Engineer: How does a small helical binder cover a patch of leucine, methionine and phenylalanine while accommodating the charged side chains around it? That is the problem posed by this site on a MogA/MoaB family molybdenum cofactor biosynthesis protein from Deinococcus.

The target sequence is: MTDAPAPHPPPTEHPPTEHHGAAPRSVRAAVLTVSDTRTPETDTSGAYLLSELRAHGHEVTGYRVVPDEADEIRRALGELMQGAVVVISSGGTGITGRDVTIPVVESLLTKPMPGFGELFRMLSYREVGGAAMLSRAVGGLAGGTLLFALPGSLNAVQTAWTGLLRDELGHLAFEVARHGQPGGQPGGGS

The 65-residue starting minibinder is: MTDEEFFRALLKEAKKKGFSFKLAVMLIAYELEGEKQEAFFDFVEKLIAENDLLDADDADDDDDQ

Structure prediction before any mutation:
């Protein structure tokens, strides 16, 4: 027995209400985990991100776990970016030869957001001191999609999420995806 | 106007538009280039160290509120 409403809400029949001072709260987001060893069942960092995205009202449009292989990462990112305006990747960001996520992500960025990496470094230093020098995070615009690469540990993912992304994701997506200027475009449909 | 005065004005303008400090830093740096962008990051790091601004929303208000 199925009660199936229309797939999309109809266009509003009232005059649109102005949404001053607020970016869209909900975005379409996807998660990529880069790991040679994790599965969806053991991927604590990915599970954290999925849970947090949903808890904060975002639509999760995709989730993949791929090995630390450049072509696998690039392919997964390309697929996830088709369905989402934000893609958050974790893992493969260390300093070993298997850590290829940062170069792949950087190759996809059409405009880097160096403030993300700088703020992550500052937050990470507060959390772990000098070990922060081994933790890289990168963010920026890849075409029409915001793309973030985080270290794979749960602590690093929590640091980036709670410290930078949790409360800002809607604003970041809105401002940057419209070729962002400080002061942004109004919310709502185009 | 010195660089520091300029950066403070940009941050104040972003706060008036409802952006948190961290969002403002990301968006301002996104629009700067070269030496100005580097100077902005140096300024931000100093500002954070002096005021503990890495917690959400609390430090820009200390001077006024």

Analyst: Every structure and binding outcome here is computed, with no measurement behind it. Binder helix 2 lays L23, V25, M26 and Y30 across the target's mostly helical site, while F41 in helix 3 meets target P114, G115 and E118. Binder carboxylates pair with target K111, R121 and R126.

Engineer: Substitutions always go into the binder's running best, initially the starting design. Does the variant with F to M at position 19, S to T at 20 and Y to A at 30 bind less well?

Analyst: No, it is predicted to bind about as well, so the start stays. Binder Y30 lies against target K111, P112, M113 and V176, with a backbone hydrogen bond to K111, whereas alanine only grazes that region. M19 loses most of the ring's contact with target H171 and E175. T20 keeps the hydrogen bond to target E168 and adds packing, which may compensate.

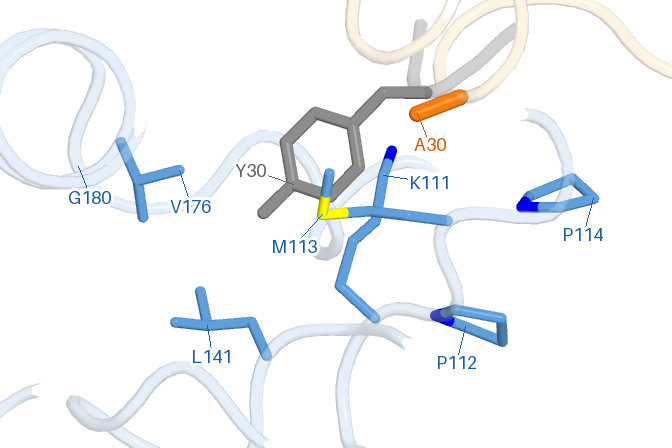
Y to A at position 30 near target K111, P112, M113 and V176, with the old side chain gray, the new one orange and target residues blue. Dashes in these pictures mark polar contacts in a single prediction; the text follows the consensus of the predictions, so the two can differ.

Engineer: Is L to N at position 27, with E to L at 45, deleterious?

Analyst: Yes, severely so in the prediction, which yields no reliable complex. Binder L27 rests against target E175, while E45 forms a salt bridge with target R121 and touches M122. Asparagine offers less nonpolar surface and leucine cannot pair with arginine, so either could be responsible.

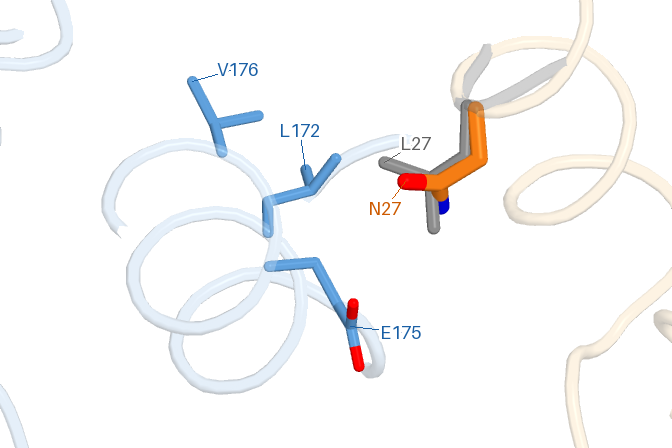
L to N at position 27, with target L172, E175 and V176.

Engineer: I'm worried that L to K at position 23, with L to N at 27, might wreck binding. Should I be?

Analyst: Yes, binding is predicted to worsen greatly, and the placement is uncertain. Binder L23 nestles among target E168, H171 and L172. Lysine there could mean burying a charge, but N27 is present again, so the blame cannot be assigned.

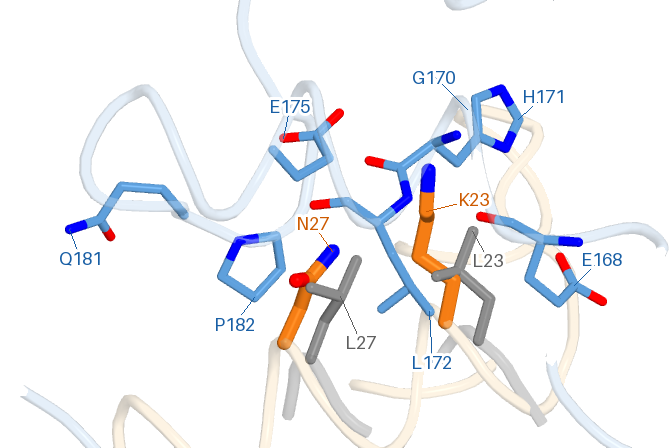
L to K at position 23 and L to N at 27, overlaid on the earlier pose near target E168, H171, L172 and E175.

Engineer: Is the variant with K to W at position 17, L to M at 23 and D to R at 55 a poorer binder?

Analyst: Yes, a far poorer one in the model. Binder M23 keeps leucine's neighbours, and W17 merely brushes target H20, where lysine has no steady partner. The clearest loss is the salt bridge from binder D55 to target R126. Arginine facing arginine plausibly repels, though that substitution is not isolated.

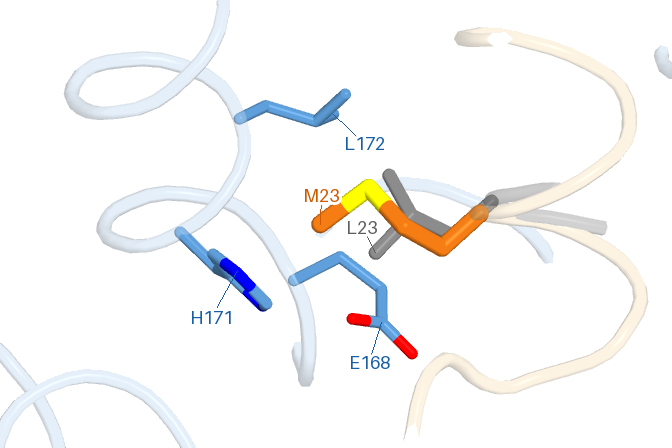
L to M at position 23, with target E168, H171 and L172.

Engineer: Does the variant with E to D at position 31, F to W at 41 and E to D at 45 bind less well?

Analyst: Yes, much less well by prediction, with no dependable pose. Aspartate keeps the charge but is a methylene shorter, so it may fall short of target K111 and R121. Tryptophan may also be too bulky for the spot that binder F41 fills against target P114, G115 and E118.

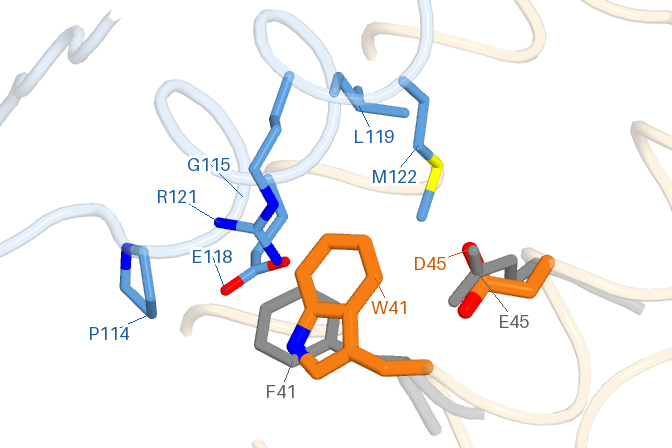
F to W at position 41 and E to D at 45, with target P114, G115, E118 and R121.

Engineer: Is A to G at position 29, with D to E at 55, deleterious?

Analyst: No, it is predicted to be advantageous, and it becomes the running best. Binder A29 skims target G115, whereas G29 skims P114, and binder L27 gains contact with target L172. Removing a methyl may let helix 2 settle differently. E55 gives up the salt bridge and scarcely reaches target R126, so the contacts only partly explain the gain.

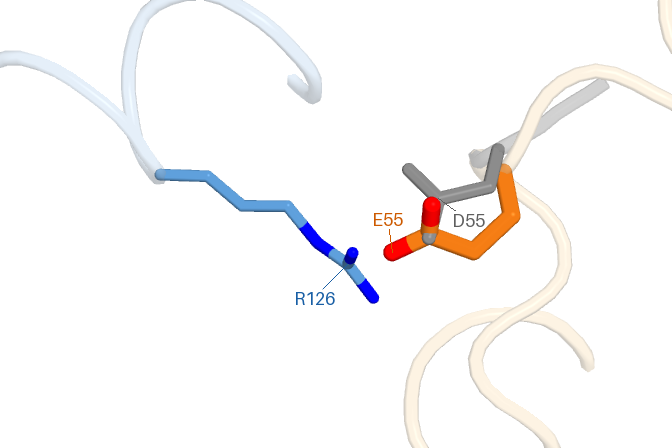
D to E at position 55, with target R126.

Engineer: I'm worried about F to V at position 19, L to S at 23 and V to T at 25. Should I be?

Analyst: Yes, binding is predicted to worsen. Binder S23 hydrogen-bonds to target E168 but gives up leucine's packing against H171 and L172, probably a poor trade. V19 keeps target H171 and exchanges E175 for T17. Binder T25 still meets target L119, though it brings a hydroxyl to a nonpolar partner.

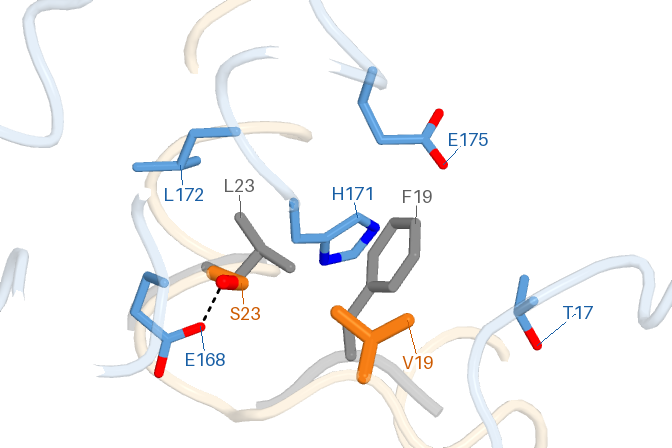
L to S at position 23 and F to V at 19, with target T17, E168, H171, L172 and E175.

Engineer: Is the variant with E to Q at position 13, F to H at 41 and D to W at 52 a poorer binder?

Analyst: Yes, it is predicted to be far poorer. Binder position 13 has no steady contact either way. H41 keeps phenylalanine's partners and adds a hydrogen bond to the backbone of target G115, which may not repay burying a polar ring. W52 leans on target Y125 in place of a salt bridge to R126, and binder L54 loses target L123.

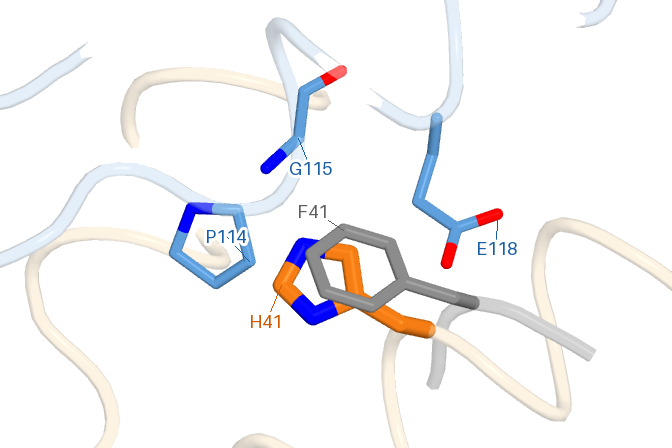
F to H at position 41, with target P114, G115 and E118.

Engineer: Does the variant with V to L at position 25 and L to G at 54 bind less well?

Analyst: Yes, far less well in the model, which cannot place it with confidence. Glycine removes the binder side chain covering target M122, L123 and R126, and may loosen helix 4. Leucine might also crowd target L119, where valine fits.

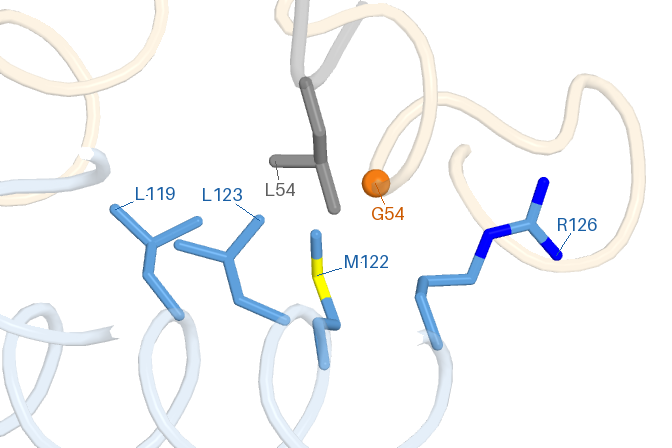
L to G at position 54, with target L119, M122, L123 and R126.

Engineer: Is K to L at position 22, with D to K at 58, deleterious?

Analyst: Yes, it is predicted to be. Binder K22 lays its chain along target L119 and L164 and hydrogen-bonds to the backbone of G163. Leucine keeps only L119. Binder position 58 has no steady partner before or after, so losing lysine's reach and amine is the likelier cause, although the charge reversal could matter.

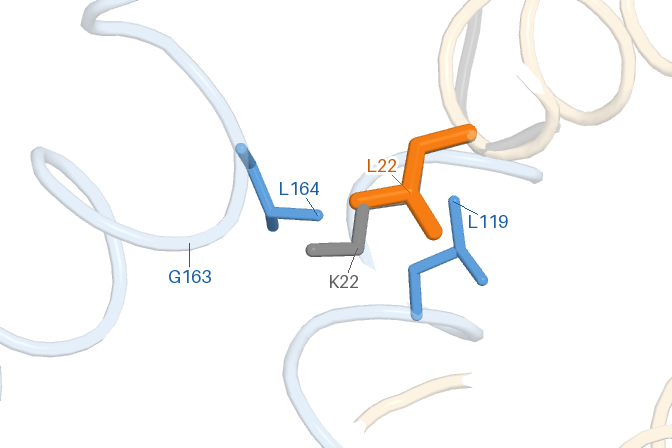
K to L at position 22, with target L119, G163 and L164.

Engineer: Might Q to D at position 37, F to M at 41 and E to D at 55 wreck binding?

Analyst: Yes, predicted binding falls sharply, and no trustworthy pose emerges. Binder D55 simply restores the starting residue. D37 puts a charge where glutamine grazes target P114, and flexible methionine may cover target P114 and G115 less well than a flat ring.

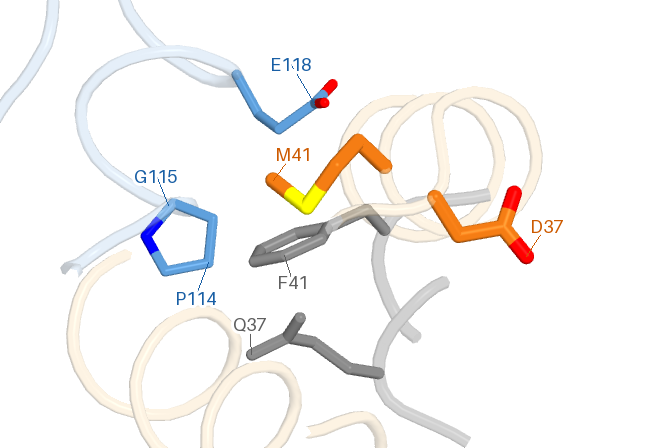
F to M at position 41 and Q to D at 37, overlaid on the earlier pose near target P114, G115 and E118.

Engineer: Is the variant with F to M at position 19, Y to A at 30 and E to K at 38 a poorer binder?

Analyst: No, it is predicted to be a better one, and it is now the running best. Binder A30 sits against target M113 without tyrosine's other contacts, M19 only brushes target H171 and E175, and binder E31 regains its salt bridge to target K111. Position 38 has no steady contact, and some packing is lost elsewhere, so the gain is hard to explain. M19 and A30 also appear in the neutral first variant, so K38, keeping S20, or the changed background may make the difference.

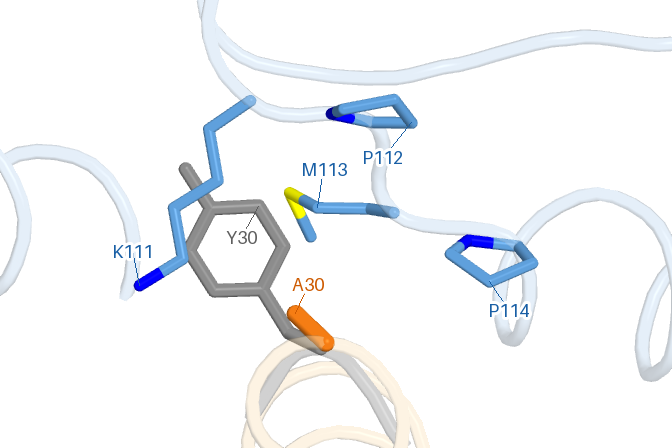
Y to A at position 30, with the old binder overlaid on the new pose near target K111, P112, M113 and P114.

Engineer: Does the variant with K to Y at position 17, V to Q at 25 and L to Y at 27 bind less well?

Analyst: Yes, predicted binding is far weaker, with no convincing arrangement. Glutamine brings a polar amide toward target L119, and tyrosine may overfill the space that binder L27 occupies by target L172 and E175. Binder K17 has no steady contact to lose.

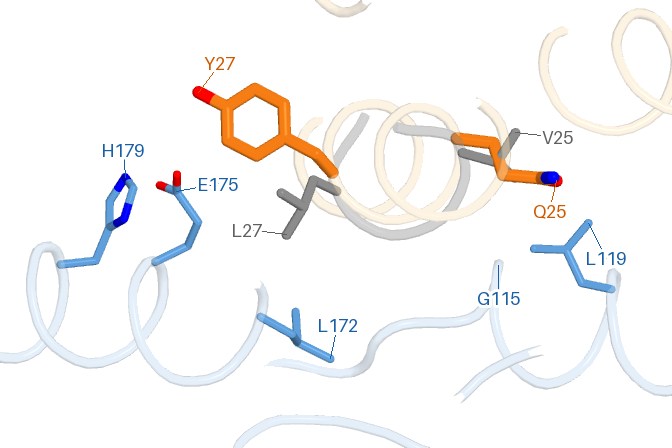
L to Y at position 27 and V to Q at 25, overlaid on the earlier pose near target L119, L172 and E175.

Engineer: Is K to R at position 17, with G to A at 29, deleterious?

Analyst: Yes, the model finds it deleterious. Binder R17 makes only glancing contact with target H171, and A29 returns a methyl beside target P114 and G115. Binder D57 also ends up near target D167 and E168, where like charges may repel. This fits a preference for glycine at 29 without establishing one.

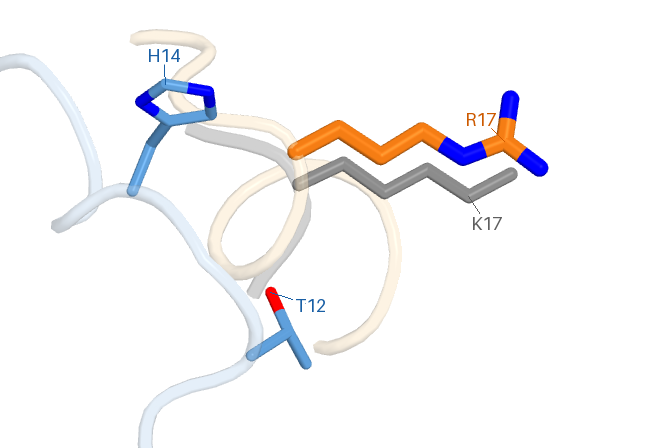
K to R at position 17, with target T12 and H14.

Engineer: Should I worry about Q to F at position 37 with F to Y at 41?

Analyst: Yes, binding is predicted to worsen greatly, leaving the pose unresolved. Tyrosine adds a hydroxyl that may not fit against target P114, G115 and E118, and a second ring at binder position 37 could crowd target P114.

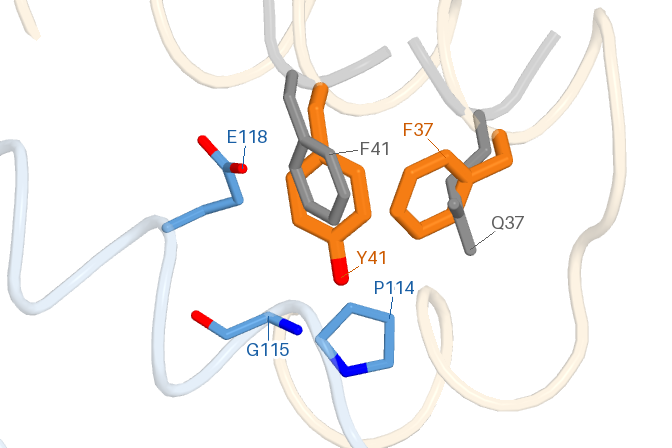
F to Y at position 41 and Q to F at 37, with target P114, G115 and E118.

Engineer: Is the variant with K to L at position 17 and V to A at 25 a poorer binder?

Analyst: Yes, a far poorer one by prediction. Binder position 17 has no steady contact with either side chain, while A25 hardly reaches target L119. Losing valine's two methyls probably leaves a gap, though L17 could affect the binder's own fold.

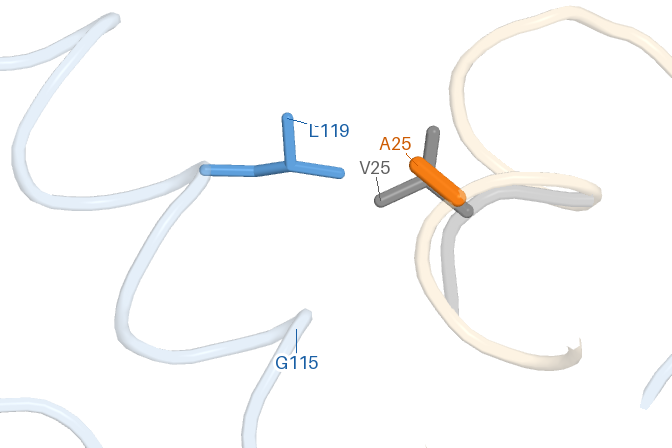
V to A at position 25, with target G115 and L119.

Engineer: Does the variant with K to R at position 17, S to T at 20 and A to E at 49 bind less well?

Analyst: Yes, it is predicted to bind less well, and the pose shifts. Binder T20 retains the hydrogen bond to target E168 and adds packing, while position 49 stays without a steady partner. Binder R17 now approaches target R178, a possible source of repulsion.

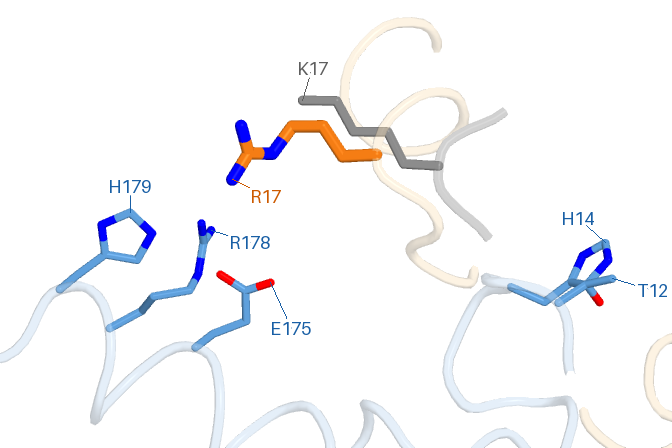
K to R at position 17, with target E175, R178 and H179.

Engineer: Which design is best overall?

Analyst: The one carrying M19, G29, A30, K38 and E55. It is predicted to bind better than the start, with a confidently modelled interface.

Its sequence is: MTDEEFFRALLKEAKKKGMSFKLAVMLIGAELEGEKQKAFFDFVEKLIAENDLLEADDADDDDDQ

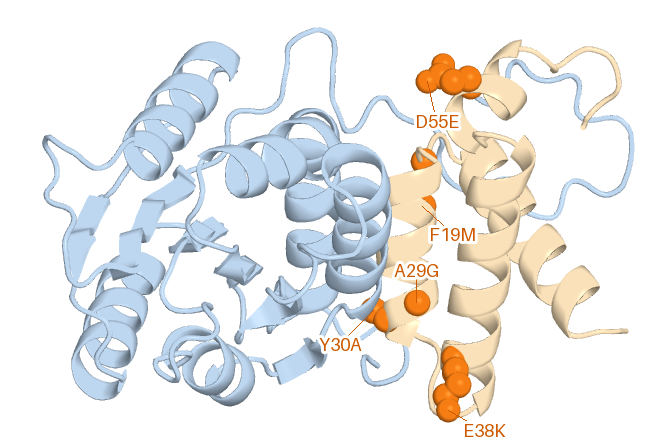
The final complex, with the target pale blue, the binder pale orange and side chains that differ from the start as orange spheres.

Engineer: What does this target want from a binder?

Analyst: The predictions favor a closely fitted nonpolar face on binder helix 2: L23 against target H171 and L172, V25 against L119, M26 against M113 and F116, and L27 against L172 and E175. Small residues suit binder positions 29 and 30. Helix 3 appears to need phenylalanine at 41, over target P114, G115 and E118.

Around that core, the favored binder residues are S20 for a hydrogen bond to target E168, K22 to reach the backbone of target G163, and glutamates at 31 and 45 to pair with target K111 and R121.

The predictions disfavor variants that make the core polar, resize binder V25, replace F41, strip away L54, or bring like charges together, as at target R126. Because every variant combines substitutions, each single-position preference remains an inference.